Nanobody design against a bacterial 4Fe4S-binding SPASM domain-containing protein

Target sequence (possibly one domain of the protein): MSRRPPCAGLWNTPMVHVDGDLTTCCLDEHLENRLGNLREHSLAELWEGETIQRWRLAQVEGRFEDSGPLCTRCNWQSAGAYPPDKVQAWLRRFRDRHGS

Starting nanobody: QVQLQESGGGLVQAGGSLRLSCAASGSTDNIYLMGWYRQAPGKEREFVAGIFRGGRTGYADSVKGRFTISRDNAKNTVYLQMNSLKPEDTAVYYCAVVDAPPLFDGYGVRLMRHYWGQGTQVTVSS

In silico complex, binder last:
């Protein structure tokens, strides 16, 4: 399989920079995958918000160019795939919320 | 605060080997990731190899099979063994550490901080 699997970080690694900015990756020093600021929004708002859900769906569908900007040039592709059974469970919930 | 000291760079002929070391000191209890990046002249800094606190490793495709990252937890030191070196590996190599203490918010959020070494030059002659 040459197809890149979805990165587990989009589900499992909420990381906050010193000024309260939330990102999806411990490697995101420059906040390319910034979701918003926790002084202005709750974690649940940002971690379950439209932006990260769009990035997750893009990766599930194999469209990494449409996911987080950091992820398009990431060299850590083999380090943490989100498990297929969890992908399917997430996708089912995503489709239920969006009437698919 | 985390301070980093790199060593082990130098000049080597293509096909040769070098071993880089990076020792971390200071507040090291929450180091999440230690690794190496490199920057060649005129290029952006790029990831080379990293090792998580649990021991899982990751490598850039360009170095897989040639470079090996390892860690001595007692010394808070990471090593990069670089074999079969090519002129394209010529760069300044930077040790990097991600410090990420947990925030205890029920979601597993961590406060991340990045620390960088001063860099060590690796030059591979053809």
């Amino acid at each position: 399989m040459s197809r890149r699997p979805p990165c587990a970080g989009l589900w499992n690694t909420p990381m906050v920079h010193v000024d309260g900015d939330l990102t999806t990756c411990c490697l995101d020093e420059h906040l390319e995958n910034r979701l918003g600021n926790l002084r202005e929004h709750s974690l649940a708002e940002l971690w379950e918000g439209e932006t990260i859900q769009r990035w997750r769906l893009a990766q599930v569908e194999g469209r990494f160019e449409d996911s987080g900007p950091l992820c398009t040039r990431c060299n850590w592709q083999s380090a943490g795939a989100y498990p297929p059974d969890k992908v399917q469970a997430w996708l089912r919930r995503f489709r239920d919320r969006h009437g698919s | 605060q985390v301070q980093l000291q790199e060593s082990g760079g130098g000049l080597v002929q293509a096909g040769g080997s070098l071993r880089l070391s990076c020792a971390a000191s200071g507040s090291t209890d929450n180091i999440y990731l230690m690794g190496w990046y490199r920057q060649a002249p005129g290029k952006e800094r790029e990831f080379v190899a990293g090792i998580f606190r649990g021991g899982r490793t990751g490598y850039a495709d360009s170095v897989k099979g040639r470079f090996t990252i390892s860690r001595d937890n007692a010394k808070n030191t990471v090593y990069l063994q670089m074999n079969s070196l090519k002129p394209e590996d010529t760069a300044v190599y930077y040790c990097a550490v991600v410090d990420a203490p947990p925030l205890f918010d029920g979601y597993g959020v961590r406060l991340m901080r990045h620390y960088w070494g001063q860099g060590t030059q690796v030059t591979v002659s053809s």

The site centres on a target strand, Met15 to His17, flanked by Pro14 and Val18. Around it lie a loop from Cys26 to Glu29, a helical patch including Leu43, and another loop containing Asn75, Trp76 and Ala79. The nanobody's CDR3 pairs with the strand through backbone hydrogen bonds from Arg110 and Met112, while CDR1, CDR2 and a few framework residues meet the loops.

All structures and binding effects here come from computer models and their evaluation, not from measurements. Numbering is sequential along each chain and follows no antibody scheme. Every substitution is in the nanobody, and each variant is compared with its parent sequence, the best design so far.

1. Tyrosine 32 to valine, with valine 109 to isoleucine, scores far below the parent. In CDR1, Tyr32 lies against the target's Met15 and Cys26, whereas the shorter valine holds no steady contact. In CDR3, Ile109 keeps valine's target partners, Pro14, Val16 and Leu43. Losing the aromatic ring is a plausible cause, but the two substitutions are not separated.

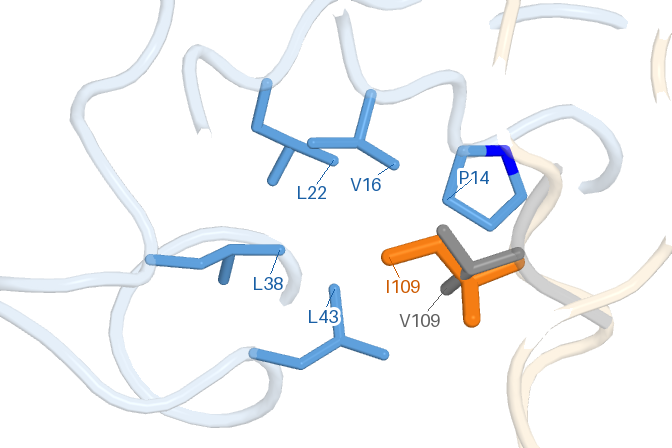
Valine 109 to isoleucine, with the old side chain in gray, the new one in orange, and target residues including Pro14, Val16 and Leu43 in blue. Each close-up shows one of several predicted models, with close polar atoms joined by dashes; only those that persist from model to model count as bonds in the text.

2. Proline 101 to arginine is predicted to improve binding and joins the parent sequence. Neither residue makes steady target contact from this CDR3 position. Nearby, the binder's Ala100 gains contact with target Met15 and its Tyr107 with Ala44 and Trp47, although Leu103 leaves target Val16. Removing proline's backbone constraint may let the loop settle differently.

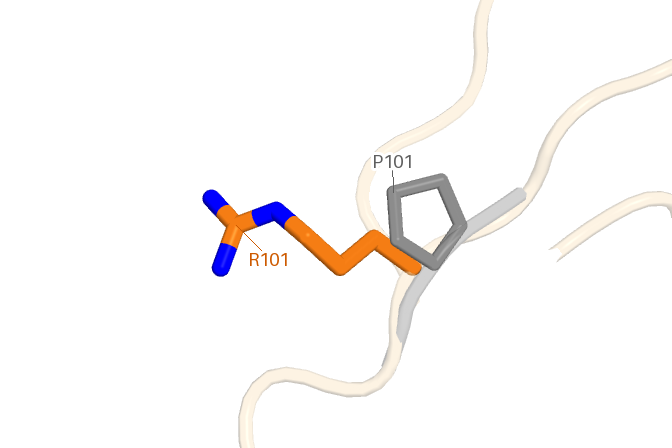
Proline 101 to arginine, with no target residue close enough to draw.

3. Leucine 111 to threonine ranks worse. This CDR3 leucine covers the target's Val16, His17 and Val18, while threonine only grazes Val16. The binder's Tyr107 also loses its packing on the helical patch. A short, polar side chain branched next to the backbone may sit poorly between the two residues that pair with the strand.

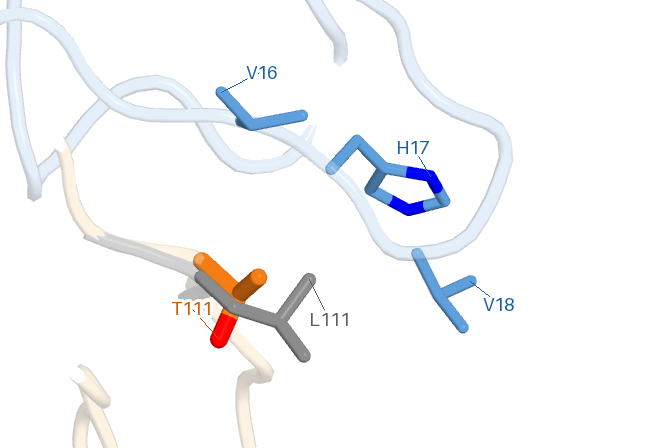
Leucine 111 to threonine, beside target Val16, His17 and Val18.

4. With tyrosine 59 to phenylalanine and tyrosine 107 to serine, predicted binding is about unchanged. Position 59 in CDR2 is peripheral with either ring, brushing target Asn75. Tyr107 in CDR3 rests on the target's Leu43, Ala44, Trp47 and Glu48 and hydrogen-bonds to Glu48, but serine retains only a faint touch on Leu43. The contacts do not explain why so much can go at so little cost.

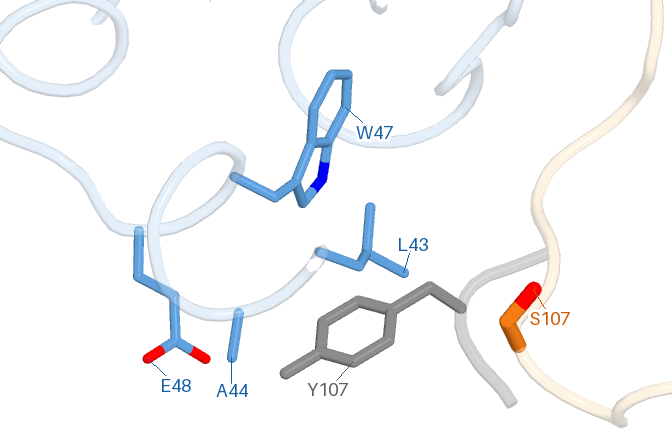
Tyrosine 107 to serine, beside target Leu43, Ala44, Trp47 and Glu48.

5. Glycine 58 to alanine scores level with the parent. The added methyl group in CDR2 turns a marginal contact with target Trp76 into packing, and the binder's Asp61 gains a backbone hydrogen bond with target Asn75. There is evidently room for a small side chain, though no clear reward.

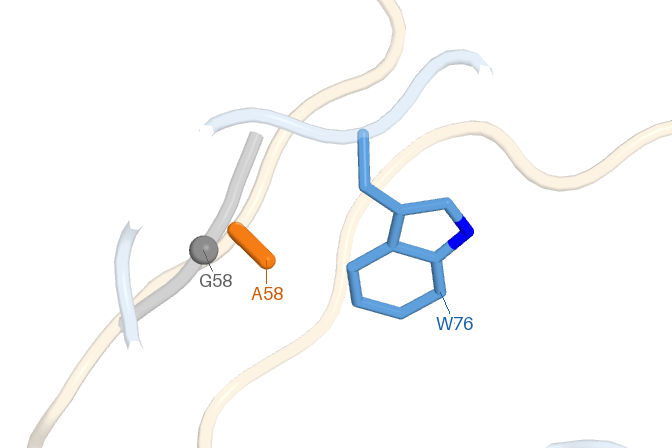
Glycine 58 to alanine, next to target Trp76.

6. Glycine 58 to serine also leaves the ranking much as it was. Serine hydrogen-bonds to the backbone of target Trp76, while the binder's Phe52 moves from Trp76 to Ser78. The new bond may simply trade against the lost aromatic contact.

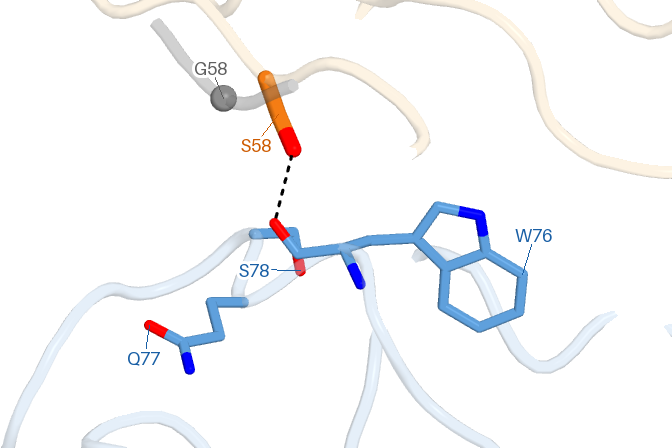
Glycine 58 to serine, with target Trp76, Gln77 and Ser78.

7. Methionine 112 to tryptophan is inferior by the score. The CDR3 methionine nestles against the target's Met15, Cys26 and Asp28. Tryptophan keeps these and the backbone bond to Val16, reaches His17, Thr23, Glu29 and Leu31, and adds a hydrogen bond to the Cys26 backbone. However, the binder's Trp116 loses its hydrogen bond to target Glu29. The rigid indole may crowd a space that suits flexible methionine, so a wider footprint need not be a better fit.

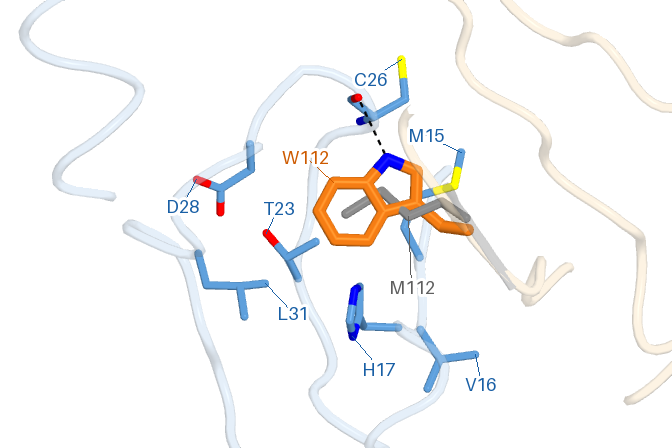
Methionine 112 to tryptophan, among target residues including Met15, His17, Cys26 and Asp28.

8. Phenylalanine 52 to asparagine makes little difference to predicted binding. The CDR2 ring sits against the target's Cys26 and Trp76, whereas asparagine only skims Trp76. This aromatic packing appears dispensable in this parent.

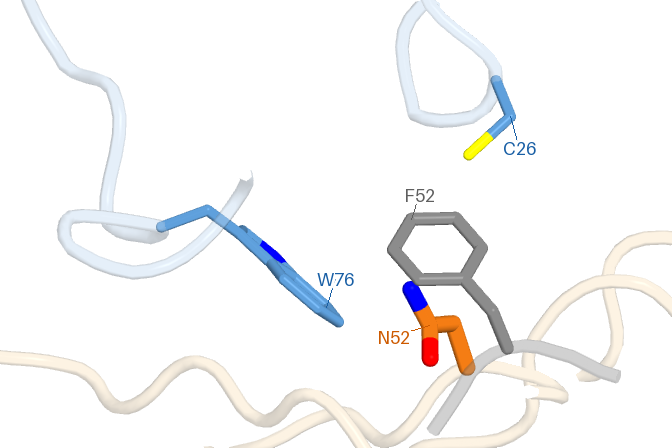
Phenylalanine 52 to asparagine, near target Cys26 and Trp76.

9. Valine 109 to threonine is predicted to impair binding severely. Of valine's target partners, threonine keeps Pro14 and loses Val16 and Leu43. The pose shifts, taking the binder's Tyr32 and Ala100 off target Met15 and its Leu33 off Leu27, and new contacts elsewhere do not compensate. Threonine has nearly valine's shape, so the likely problem is placing a hydroxyl group on a hydrophobic patch.

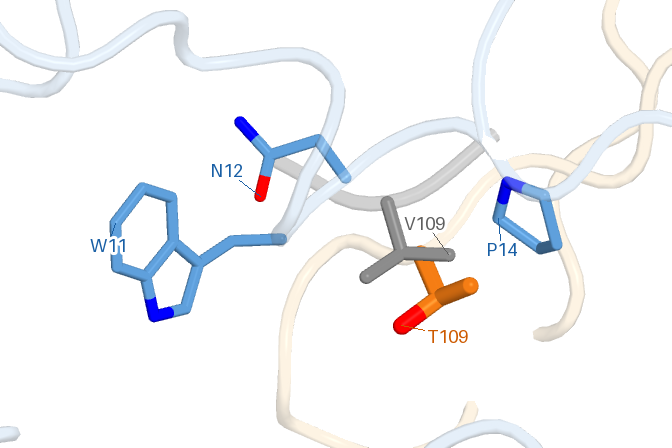
Valine 109 to threonine, with the old binder laid onto the new pose near target Trp11, Asn12 and Pro14.

10. Glycine 58 to alanine, combined with arginine 110 to glycine, ranks far worse. No reliable binding pose emerges, so new contacts cannot be described. In the parent, Arg110 lies over target Met15 and forms backbone bonds with Pro14 and Val16. Since Ala58 alone is neutral, Gly110 is the likely cause. Glycine can make the same backbone bonds, but it removes the side-chain packing and probably loosens the paired segment.

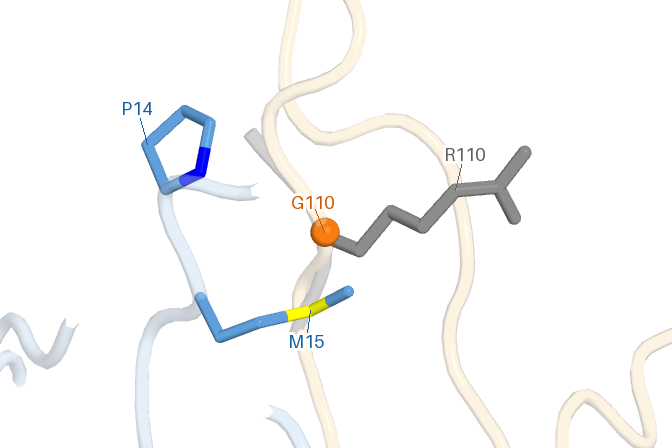
Arginine 110 to glycine, beside target Pro14 and Met15.

11. Alanine 100 to isoleucine scores well below the parent, a large drop. Both residues contact target Met15 from CDR3, but with isoleucine the binder's Tyr32 loses Met15 and its Tyr107 loses Ala44 and Trp47. Gains around the target's Asn75 and Ser78 do not offset this. The larger side chain seems to displace its neighbours in a tight space.

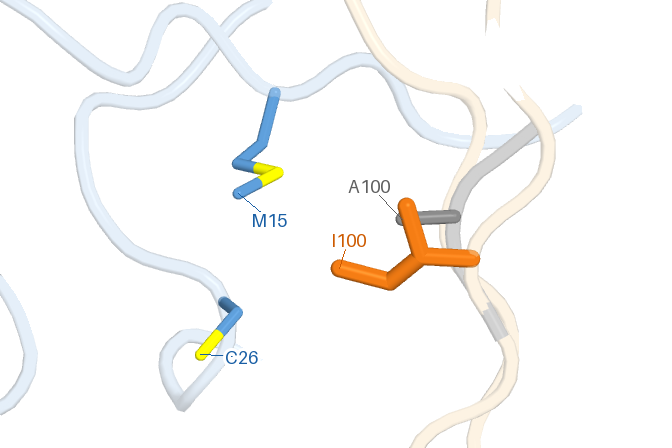
Alanine 100 to isoleucine, near target Met15 and Cys26.

12. Glycine 50 to methionine plus phenylalanine 52 to asparagine ranks alongside the parent. Met50 extends from CDR2 onto the target's Trp76 and Ser78, while Asn52 gives up the ring's contacts with Cys26 and Trp76. Asn52 alone is also neutral, so the methionine's extra packing appears to add little.

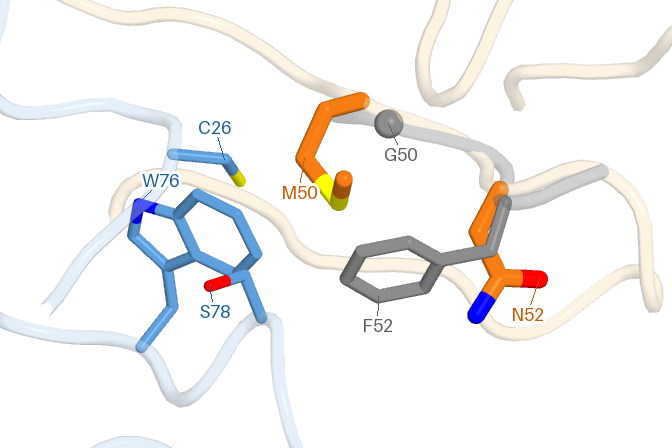
Glycine 50 to methionine and phenylalanine 52 to asparagine, with target Cys26, Trp76 and Ser78.

13. Aspartate 105 to methionine, together with leucine 111 to methionine, is superior by the score, and both are carried forward. Asp105 in CDR3 is in slight contact with target Leu43, and methionine lightly touches Leu38 as well. Met111 gives up most of leucine's contact with the strand, while the binder's Leu103 regains target Val16. Removing a charge beside two target leucines is chemically reasonable, but this variant cannot assign the credit.

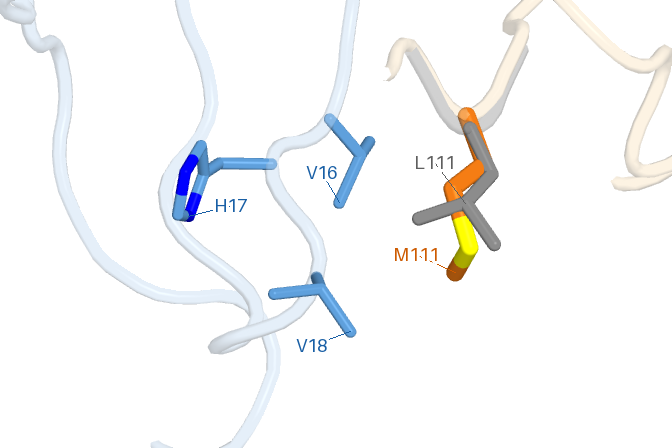
Leucine 111 to methionine, beside target Val16, His17 and Val18.

14. For glycine 50 to glutamate with glycine 58 to alanine, predicted binding is essentially unchanged. The modelled pose is different, though. Both positions leave target Trp76, with Glu50 meeting Ser42 and hydrogen-bonding to the Leu43 backbone, and Ala58 brushing Ser42. A similar ranking in another pose says little about how glutamate fits the original interface.

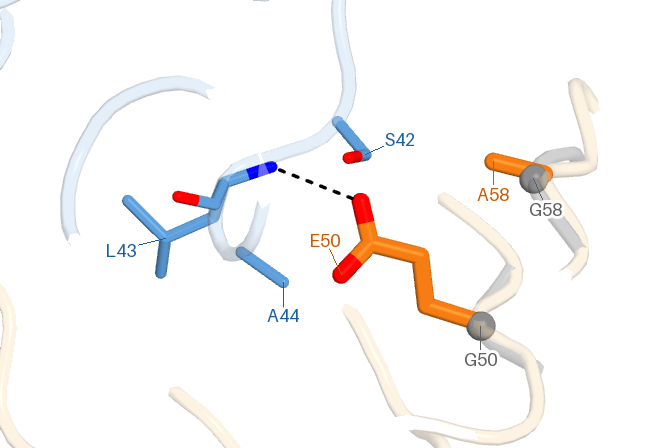
Glycine 50 to glutamate and glycine 58 to alanine, with the old binder laid onto the new pose near target Ser42, Leu43 and Ala44.

15. Alanine 100 to asparagine sharply reduces predicted binding. Alanine rests on target Met15, but with asparagine the complex cannot be modelled with confidence. A polar replacement and a hydrophobic one have now each fared badly, which points to size as the shared problem.

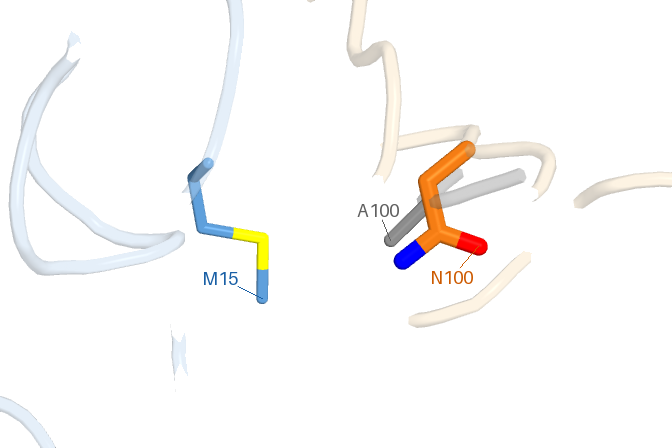
Alanine 100 to asparagine, next to target Met15.

16. Methionine 111 to leucine, a reversion, scores about the same, so methionine stays. Leucine and the neighbouring Arg113 make contact with target Val18, while the binder's Leu33 loses target Trp76. This suggests that Met105 supplies most of the gain in variant 13. It also suggests that threonine's trouble at 111 lies in its polarity or shape, since methionine manages with similarly sparse contact.

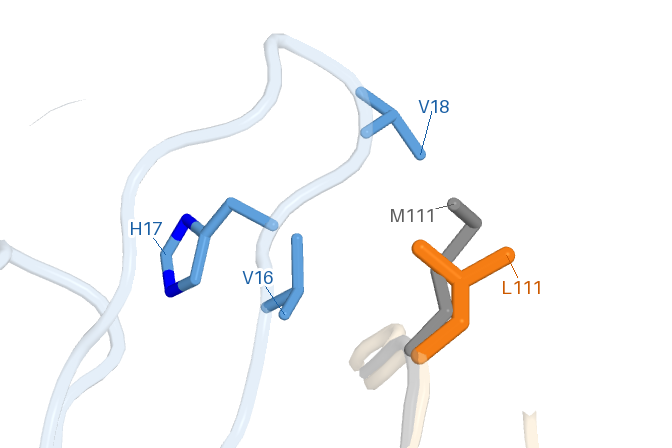
Methionine 111 to leucine, beside target Val16, His17 and Val18.

17. Leucine 33 to tyrosine ranks better and enters the parent sequence. Both side chains reach from CDR1 to the target's Leu27 and Trp76. The binder's Val98 and Arg113 gain contacts with target Cys26 and Val18 respectively, while Met112 loses Asp28. With the direct partners unchanged, one possible explanation is that a broad aromatic ring fills the space between them more fully.

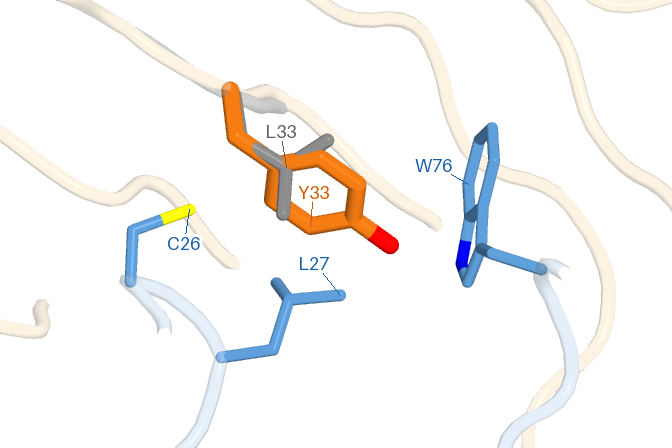
Leucine 33 to tyrosine, with target Cys26, Leu27 and Trp76.

18. Arginine 113 to methionine neither improves nor impairs predicted binding appreciably. The CDR3 arginine leans on target Val18, which methionine scarcely reaches. Neither that contact nor the positive charge seems essential.

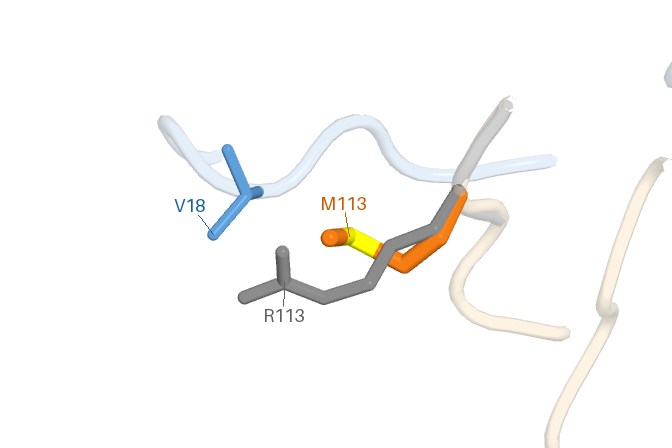
Arginine 113 to methionine, next to target Val18.

19. Arginine 56 to isoleucine scores on a par with the parent. Arginine in CDR2 lies against target Ala79, while isoleucine only glances off Ala79 and Trp76. As elsewhere in CDR2, the side chain's identity appears to matter little.

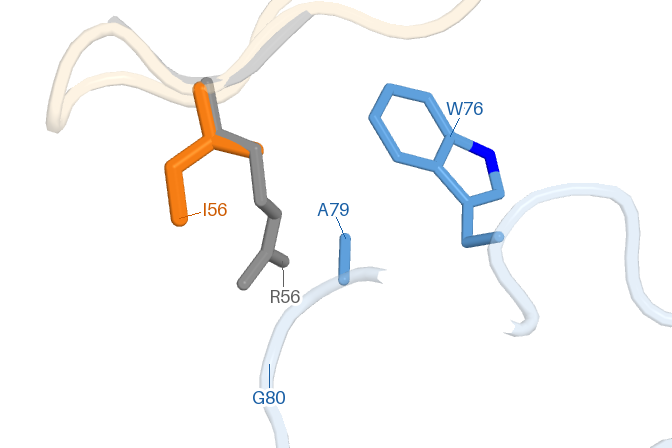
Arginine 56 to isoleucine, near target Trp76, Ala79 and Gly80.

The best design overall is variant 17, which carries Tyr33, Arg101, Met105 and Met111. It ranks far better than the starting nanobody, and its interface is predicted with confidence.

Final sequence: QVQLQESGGGLVQAGGSLRLSCAASGSTDNIYYMGWYRQAPGKEREFVAGIFRGGRTGYADSVKGRFTISRDNAKNTVYLQMNSLKPEDTAVYYCAVVDARPLFMGYGVRMMRHYWGQGTQVTVSS

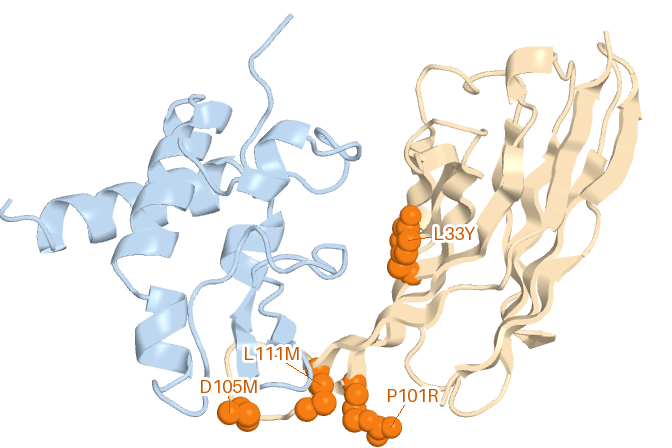
The whole final complex, with the target in pale blue, the binder in pale orange, and side chains that differ from the start as orange spheres.

For this target, the predictions favor a CDR3 that pairs its backbone with the target's Pro14 and Val16 and surrounds that pairing with well-sized, mostly nonpolar side chains. On the binder, that means hydrophobic valine at 109 against the target's Pro14 and Leu43, arginine rather than glycine at 110 over Met15, leucine or methionine at 111, and flexible methionine at 112. Position 100 does best as a small alanine. Arginine is preferred to proline at 101, and methionine probably to aspartate at 105.

In CDR1, the predictions favor tyrosine at 33 against the target's Leu27 and Trp76, and probably keeping Tyr32 against Met15 and Cys26. The binder's His114 and Trp116 hydrogen-bond to the target's Cys26 to Glu29 loop, though neither is varied. The CDR2 positions tried, along with 107 and 113, look tolerant and show no clear reward for added contacts. The changes to avoid are threonine at 109 or 111, glycine at 110, and extra bulk at 100 or 112.